Scientist: The target is the delta subunit of DNA polymerase III from Rhodobacterales: MQDVFSRVSLLRRPRILSRAARLGARNYSRKRDLRRILGYGEMPRPAAAVMRLLELEETLNTARKTGEAGYSMIRHVDVLIALAGETGFLRSGAHTKTAAP

The starting binder is a nanobody: EVQLVESGGRLVRTGGSLRLSCAASGFTFSTYSMGWFRQAPGKEREVVAAIFAKTGDTWHADFVKGRFTISRDNAKNTVYLQMNSLKPEDTAVYYCAALDLKSAHFGEYYWGQGTQVTVSS

This is the structural model for those sequences.
């Protein structure tokens, strides 16, 4: 089975980040983890979560590359874990408002 | 009512190009992030590209980087996927998705019905 991380373009991250995220994704729980990571409101459906996490991940990766003082590697790993987990949920397609296969 | 309608999928040869369109209605298009997803038979659905309403930035999966480009035209309420250098492994149903990332309480998102892209060798 193809690694979920390769499907969301995470090969261009430092190995310590991608390895930690792959390990953490094994125990990802959207009920426990996603609200903490996104920091608010109701739980988005998987496709919405993926797109929010991609936007957040891009911001974090830019902060890492530019050396911003507020960059948190722990938060970046948490976002990558959630991104992998939510991408895995896309295969079900069960929780959309419109018709999807 | 929110509607997303994909078009442009067809049979093409390896190395060919296609441009997919996704026409959107029923919402304020400029406030939504848009994405393209795909699913090949027997495989998991995967995100291909996204364009973010908050920053205007784009994101492309590594497996399409350099070959596919997402763009949007807010005046036409349309998101595009320009696909170049197509390969047989790009064969899939392509779905457009729209998300209102400003909604703190919902990641409301919508799918289109999909458009079939088939790349022959």
């Amino acid at each position: 089975m193809q690694d979920v991380f390769s499907r969301v373009s995470l090969l261009r991250r430092p190995r310590i980040l991608s390895r930690a995220a792959r390990l953490g994704a094994r125990n990802y729980s959207r009920k426990r983890d996603l609200r903490r990571i996104l920091g608010y409101g109701e739980m988005p459906r998987p496709a919405a979560a993926v797109m929010r996490l991609l936007e957040l991940e891009e911001t974090l990766n830019t902060a890492r590359k530019t050396g911003e003082a507020g960059y948190s590697m722990i938060r970046h790993v948490d976002v990558l874990i959630a991104l992998a987990g939510e991408t895995g949920f896309l295969r079900s397609g069960a929780h959309t408002k419109t018709a999807a296969p | 009512e929110v509607q997303l309608v994909e078009s442009g999928g067809r049979l093409v040869r390896t190395g060919g190009s296609l441009r997919l369109s996704c026409a959107a209605s029923g919402f304020t298009f400029s406030t939504y992030s848009m994405g393209w997803f795909r699913q090949a038979p027997g495989k998991e659905r995967e995100v291909v590209a996204a364009i973010f309403a908050k920053t205007g930035d784009t994101w492309h999966a590594d497996f399409v980087k350099g070959r596919f480009t997402i763009s949007r035209d807010n005046a036409k309420n349309t998101v595009y996927l320009q696909m170049n250098s197509l390969k047989p492994e790009d064969t899939a149903v392509y779905y457009c998705a729209a998300l209102d990332l400003k909604s703190a309480h919902f990641g409301e998102y919508y799918w289109g019905q999909g458009t079939q892209v088939t790349v022959s060798s």

How does it sit on the target?

Colleague: The predictions give it no reliable placement. All structures and binding effects here are computed, and would take experiments to confirm. Numbering runs sequentially along each chain, without an antibody scheme.

Scientist: Binder W59, in CDR2, has no assignable contacts, then. What happens to affinity when W59V is introduced?

Colleague: Predicted affinity falls, so the start remains the parent. The variant has no reliable placement either, leaving no contacts to explain the drop.

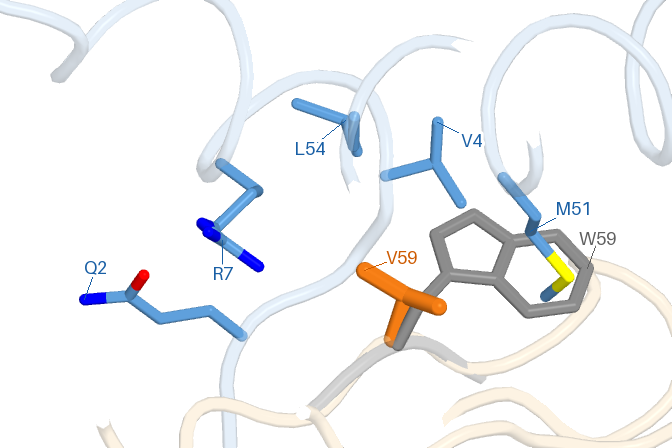
W59V superposed near target M51 and L54, with the old side chain gray, the new one orange and target residues blue. Throughout, dashed lines are the polar contacts of just the one model drawn; the description keeps to bonds found in a majority of the models.

Scientist: Binder Y109, in CDR3, also lacks defined partners. What happens to binding in the Y109E variant?

Colleague: It is predicted to go up sharply, and this becomes the parent. A pose emerges with E109 against target R45. The negative carboxylate plausibly suits that positive loop residue, though no salt bridge is evident.

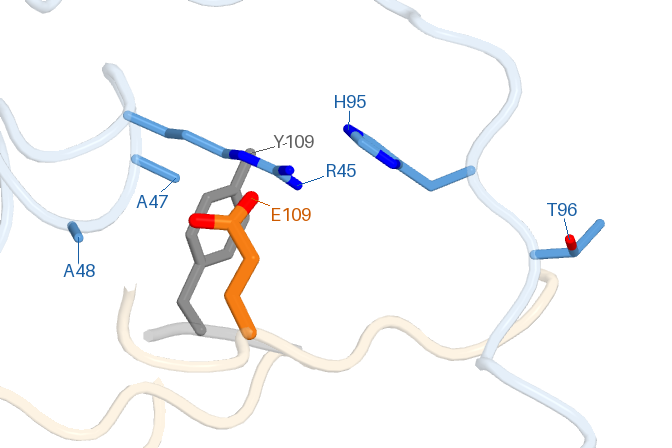
Y109E beside target R45, A47 and A48.

Scientist: In CDR3, L101 rests on target A48 and M51 and has a backbone hydrogen bond to R52. Following L101D, how does the binder compare with the parent?

Colleague: It is predicted to bind worse. D101 holds no steady contact. Binder E109 gains a hydrogen bond to target A48's backbone, but binder F52 and L99 lose target M51 and A47, respectively. A short, charged side chain probably suits this nonpolar helix face poorly.

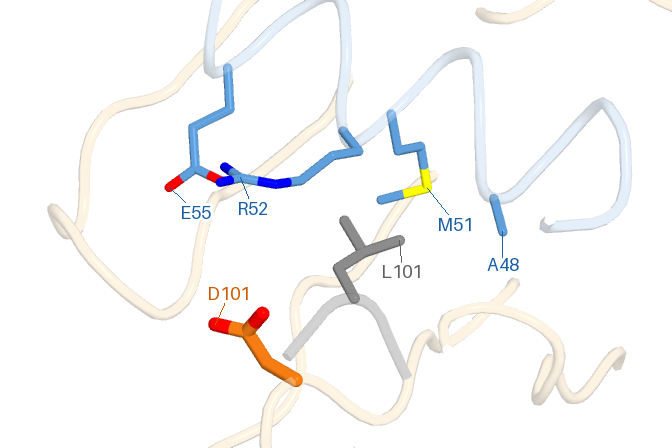
L101D with target A48, M51 and R52.

Scientist: S33, in CDR1, only grazes target M51. What does S33R do to affinity?

Colleague: Computed affinity falls steeply. R33 lies against target M51, R52 and E55, forming a salt bridge with E55 but approaching R52's like charge. Binder F52 loses target M51, and binder L101 loses both A48 and M51, suggesting that the long side chain disrupts its neighbours.

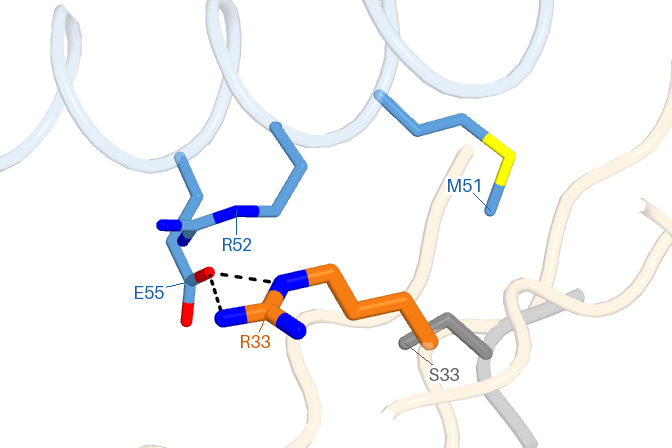
S33R with target M51, R52 and E55.

Scientist: And binding with S33K, replacing that same serine near target M51?

Colleague: It is expected to drop sharply too. Lysine also pairs with target E55, while packing on target M51 and A47 is lost. The salt bridge apparently cannot repay the lost nonpolar contact.

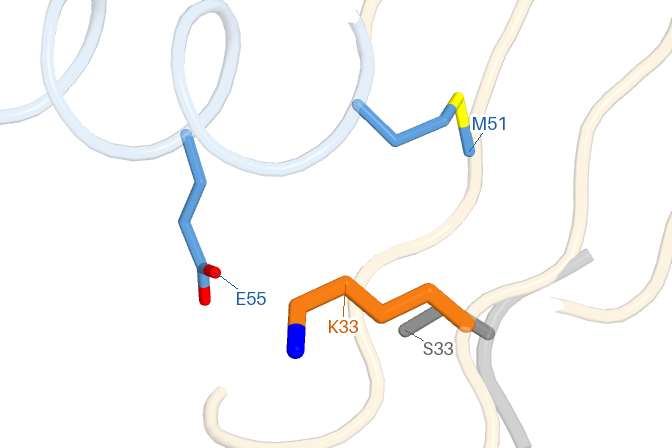
S33K with target M51 and E55.

Scientist: F52, in CDR2, lies across target M51, L54 and E55. How does F52L compare with the parent?

Colleague: It binds far worse in the model and has no dependable pose. Leucine is still hydrophobic, so the ring's broad, flat shape may be what matters.

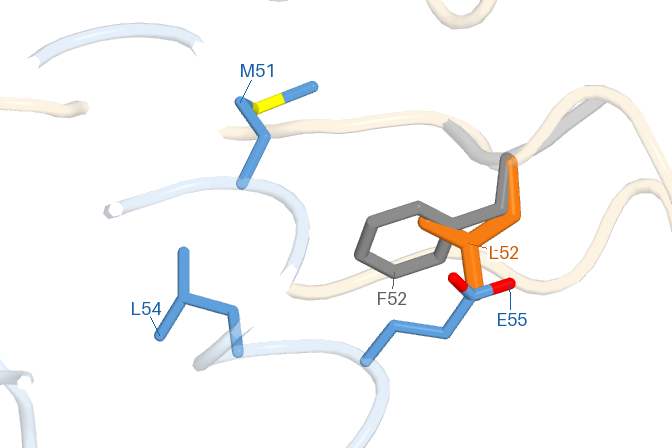
F52L overlaid on the parent's pose, with target M51, L54 and E55.

Scientist: Binder W59 touches target L54, binder L101 touches A48, M51 and R52, and binder E109 touches R45. What happens to affinity with W59V, L101D and E109F together?

Colleague: Predicted affinity falls a long way, and the placement becomes uncertain. L101D is unfavorable alone and may contribute, but this trial cannot apportion the loss.

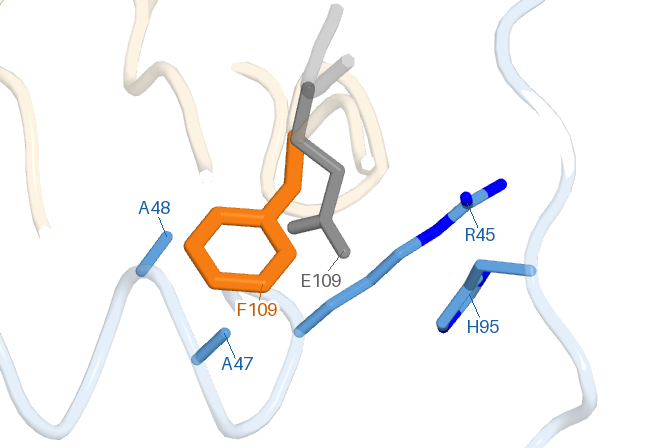
E109F overlaid on the parent's pose, with target R45, A47 and A48.

Scientist: What happens to binding with E109R, which reverses the charge resting against target R45?

Colleague: It is predicted to go far down, with no settled pose. Repulsion between the two arginines is a reasonable inference.

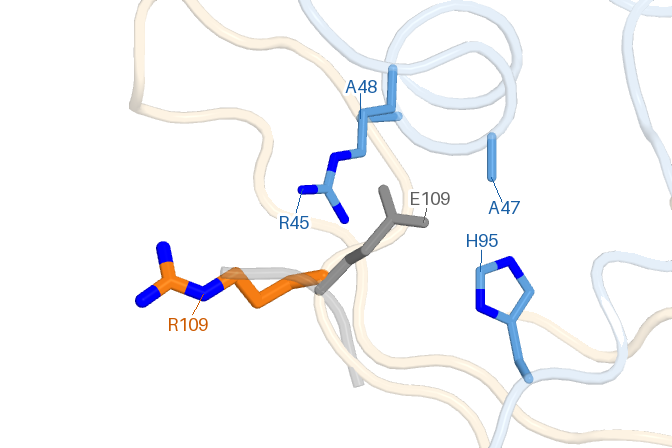
E109R overlaid on the parent's pose, near target R45 and A47.

Scientist: D57, in CDR2, has no steady partner, while binder W59 and E109 meet target L54 and R45. Following D57N, W59V and E109F, how does the binder compare?

Colleague: It is predicted to bind better, and all three mutations carry forward. N57 and V59 meet target E58, while F109 covers target A47, A48 and M51. Framework V47 and D62 engage target L10, through packing and a backbone hydrogen bond respectively. Some contacts go, including binder F52's with target M51.

Asparagine may avoid repulsion from target E58, and phenylalanine may suit the nonpolar patch, but no single mutation can take the credit. Notice that W59V and E109F fare very differently alongside D57N than alongside L101D.

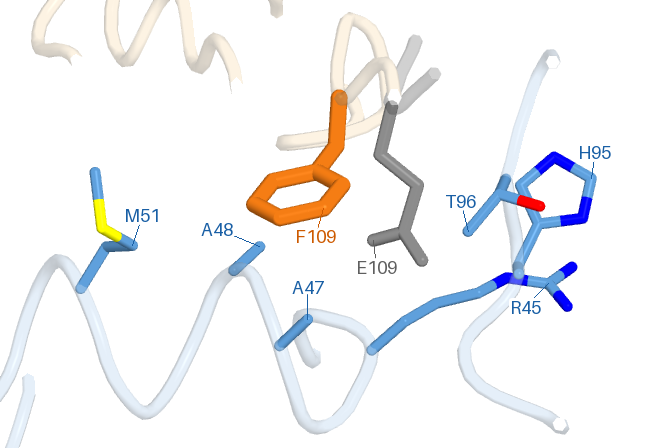
E109F with target R45, A47, A48 and M51.

Scientist: H105, in CDR3, brushes target E42. What happens to affinity with H105K?

Colleague: Modelled affinity holds steady, and the parent stays. Lysine also just brushes E42, probably too loosely for the opposite charges to help. Binder L99 trades target A48 for R52.

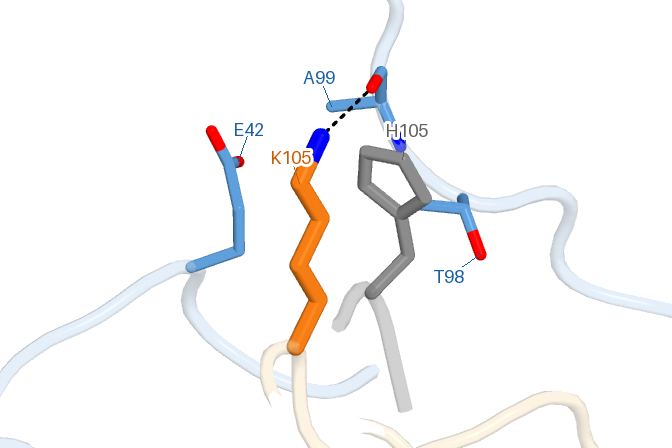
H105K near target E42, T98 and A99.

Scientist: G107, also in CDR3, makes no lasting contact. What happens to binding in the G107L variant?

Colleague: It is expected to go up, making this the parent. L107 settles against target P44 and R52, and the pose shifts. Binder E44 and L99 gain packing on target R91 and R52, while binder L101 and F106 give up R52 and P44. Leucine plausibly fills space between the proline ring and the arginine's hydrocarbon stem.

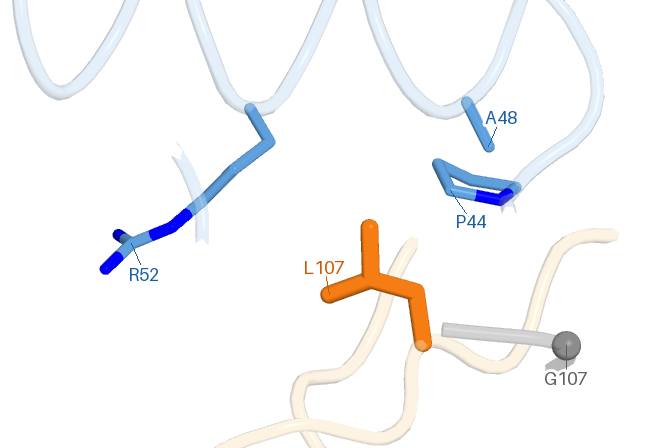
G107L superposed in the new pose, with target P44, A48 and R52.

Scientist: Binder H105 now skims target Y40, G41 and E42. How does H105Q compare with the parent?

Colleague: It binds comparably in the model and is not kept. Glutamine skims the same loop, which suggests a peripheral position.

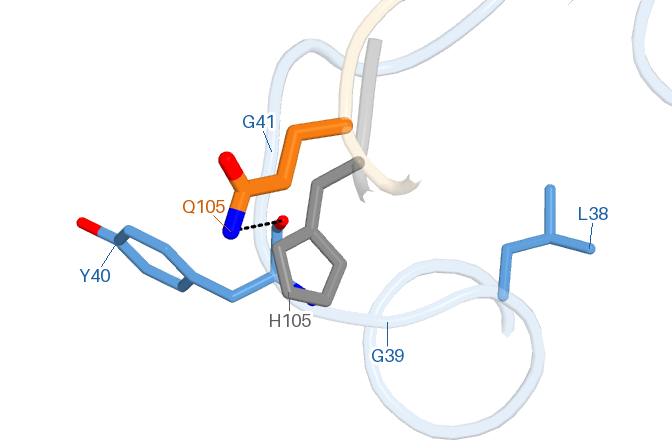
H105Q beside target Y40 and G41.

Scientist: Binder F52 now rests on target L54, E55 and E58. What does F52L do to affinity in this parent?

Colleague: Predicted affinity falls heavily. Leucine reaches the same residues, but the pose moves. Despite new hydrogen bonds to target E55, binder V47, V59 and D62 lose their respective links to target L54, E58 and L10, and binder K54 nears the like charge of target R52. The ring may set the orientation that those other contacts need.

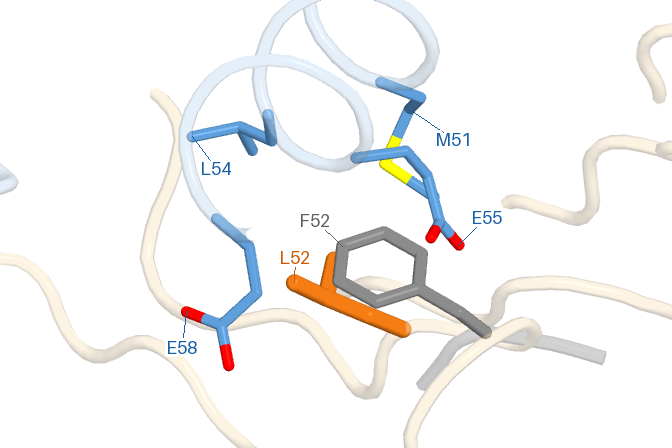
F52L with target L54, E55 and E58.

Scientist: And binding when F52I puts isoleucine on that stretch of helix?

Colleague: It is predicted to go far down as well. I52 keeps target L54 and E55 but misses E58, and the shifted pose loses packing from binder V47 and V59. Neither branched side chain seems able to replace the ring.

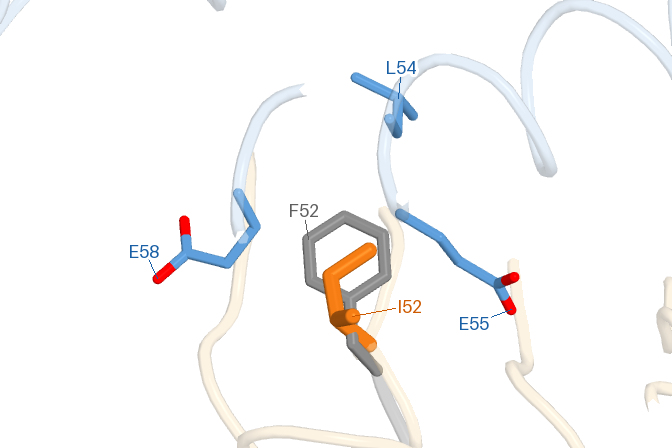
F52I superposed in the new pose, with target L54, E55 and E58.

Scientist: G35, in CDR1, hardly reaches target M51. Following G35A, how does the binder compare?

Colleague: Its computed binding is comparable, so glycine stays. The added methyl group meets M51, apparently fitting without adding much.

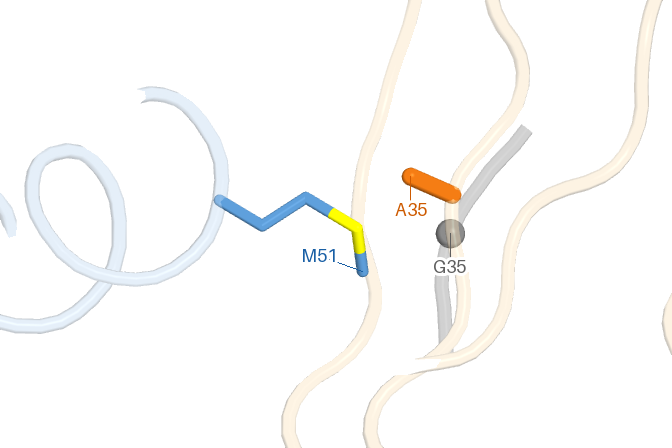
G35A beside target M51.

Scientist: L99, in CDR3, contacts target A48, M51 and R52. What happens to affinity with L99V?

Colleague: Predicted affinity holds steady, and the parent is unchanged. Valine keeps only M51. Binder A50 and L101 gain packing while L107 and F109 lose some, so the changes may cancel.

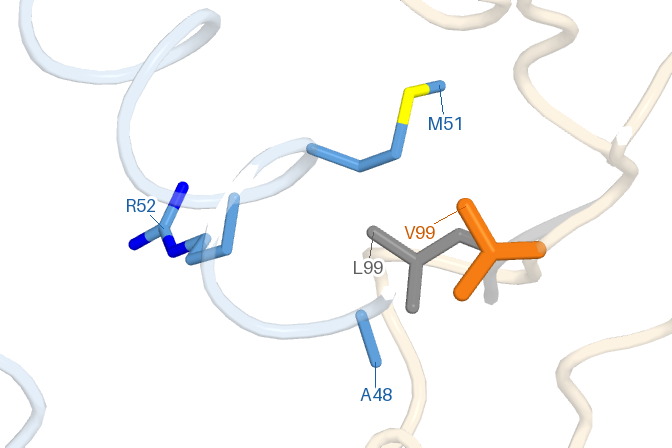
L99V with target A48, M51 and R52.

Scientist: Besides that leucine, binder H105 skims the target's Y40 to E42 loop, and binder F109 covers A47, A48 and M51. What happens to binding with L99V, H105S and F109Y combined?

Colleague: It is expected to go down. V99 touches target A48 and M51, S105 has no steady partner, and Y109 moves to target R45, A47 and T96. The pose shifts, gaining a salt bridge between binder E44 and target R7 but taking binder F37 off target A47. Tyrosine's hydroxyl may suit the nonpolar patch poorly, though this trial does not isolate it.

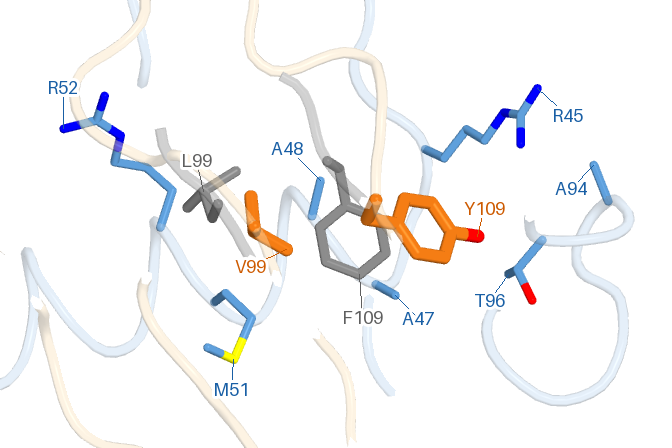
F109Y and L99V with target R45, A47, A48, M51 and T96.

Scientist: How does F109V alone compare, removing the ring from target A47, A48 and M51?

Colleague: It is predicted to bind comparably, and the parent stays. Valine retains A47 and A48, so a smaller nonpolar group seems sufficient here.

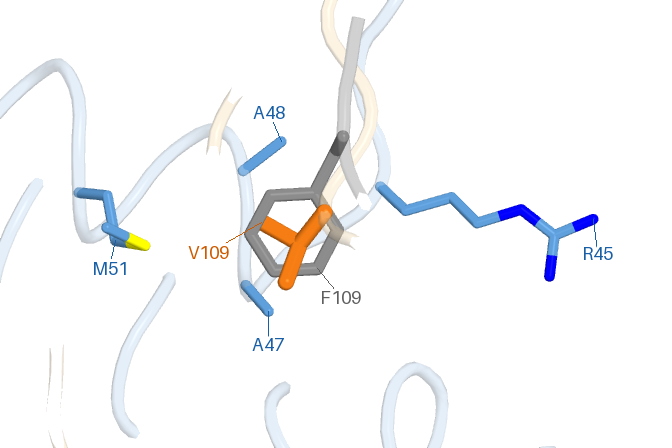
F109V with target A47, A48 and M51.

Scientist: Which design comes out best overall?

Colleague: The one carrying D57N, W59V, G107L and Y109F relative to the start. Its predicted binding is far better than the start's, with a confidently modelled interface. Its sequence is: EVQLVESGGRLVRTGGSLRLSCAASGFTFSTYSMGWFRQAPGKEREVVAAIFAKTGNTVHADFVKGRFTISRDNAKNTVYLQMNSLKPEDTAVYYCAALDLKSAHFLEFYWGQGTQVTVSS

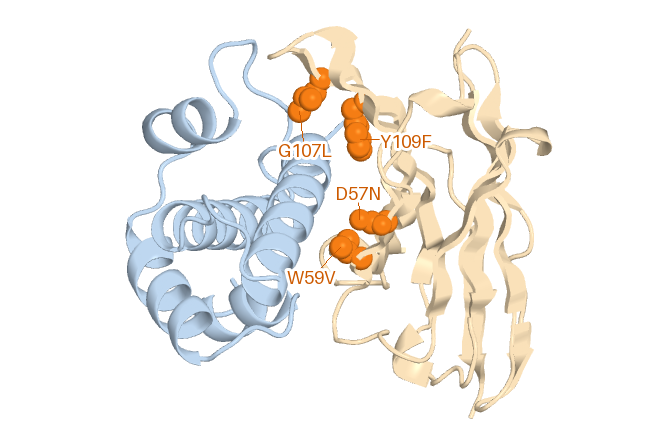
The final complex, with the target pale blue, the binder pale orange and side chains that differ from the start as orange spheres.

Scientist: What does this target want from a binder?

Colleague: The predictions favor nonpolar cover for the target helix from A47 to L54, supplied by binder L99 and F109 and framework F37, V47 and W111. Valine is tolerated at binder 99 or 109 individually, whereas 52 needs phenylalanine over leucine or isoleucine. Leucine at binder 107 extends the cover to target P44 and R52.

Around that core, the favored design sets binder N57 and V59 against target E58, with N57 making a hydrogen bond. Binder D62 bonds to target L10's backbone and forms a salt bridge with R12, and binder E44 bonds to the backbone of target R91 and S92. Binder 105 accepts lysine or glutamine, and 35 accepts alanine, without clear gain.

The predictions argue against long positive side chains at binder 33, aspartate at 101 and arginine at 109, and more generally against gaining a salt bridge at the cost of packing around target A47 and M51.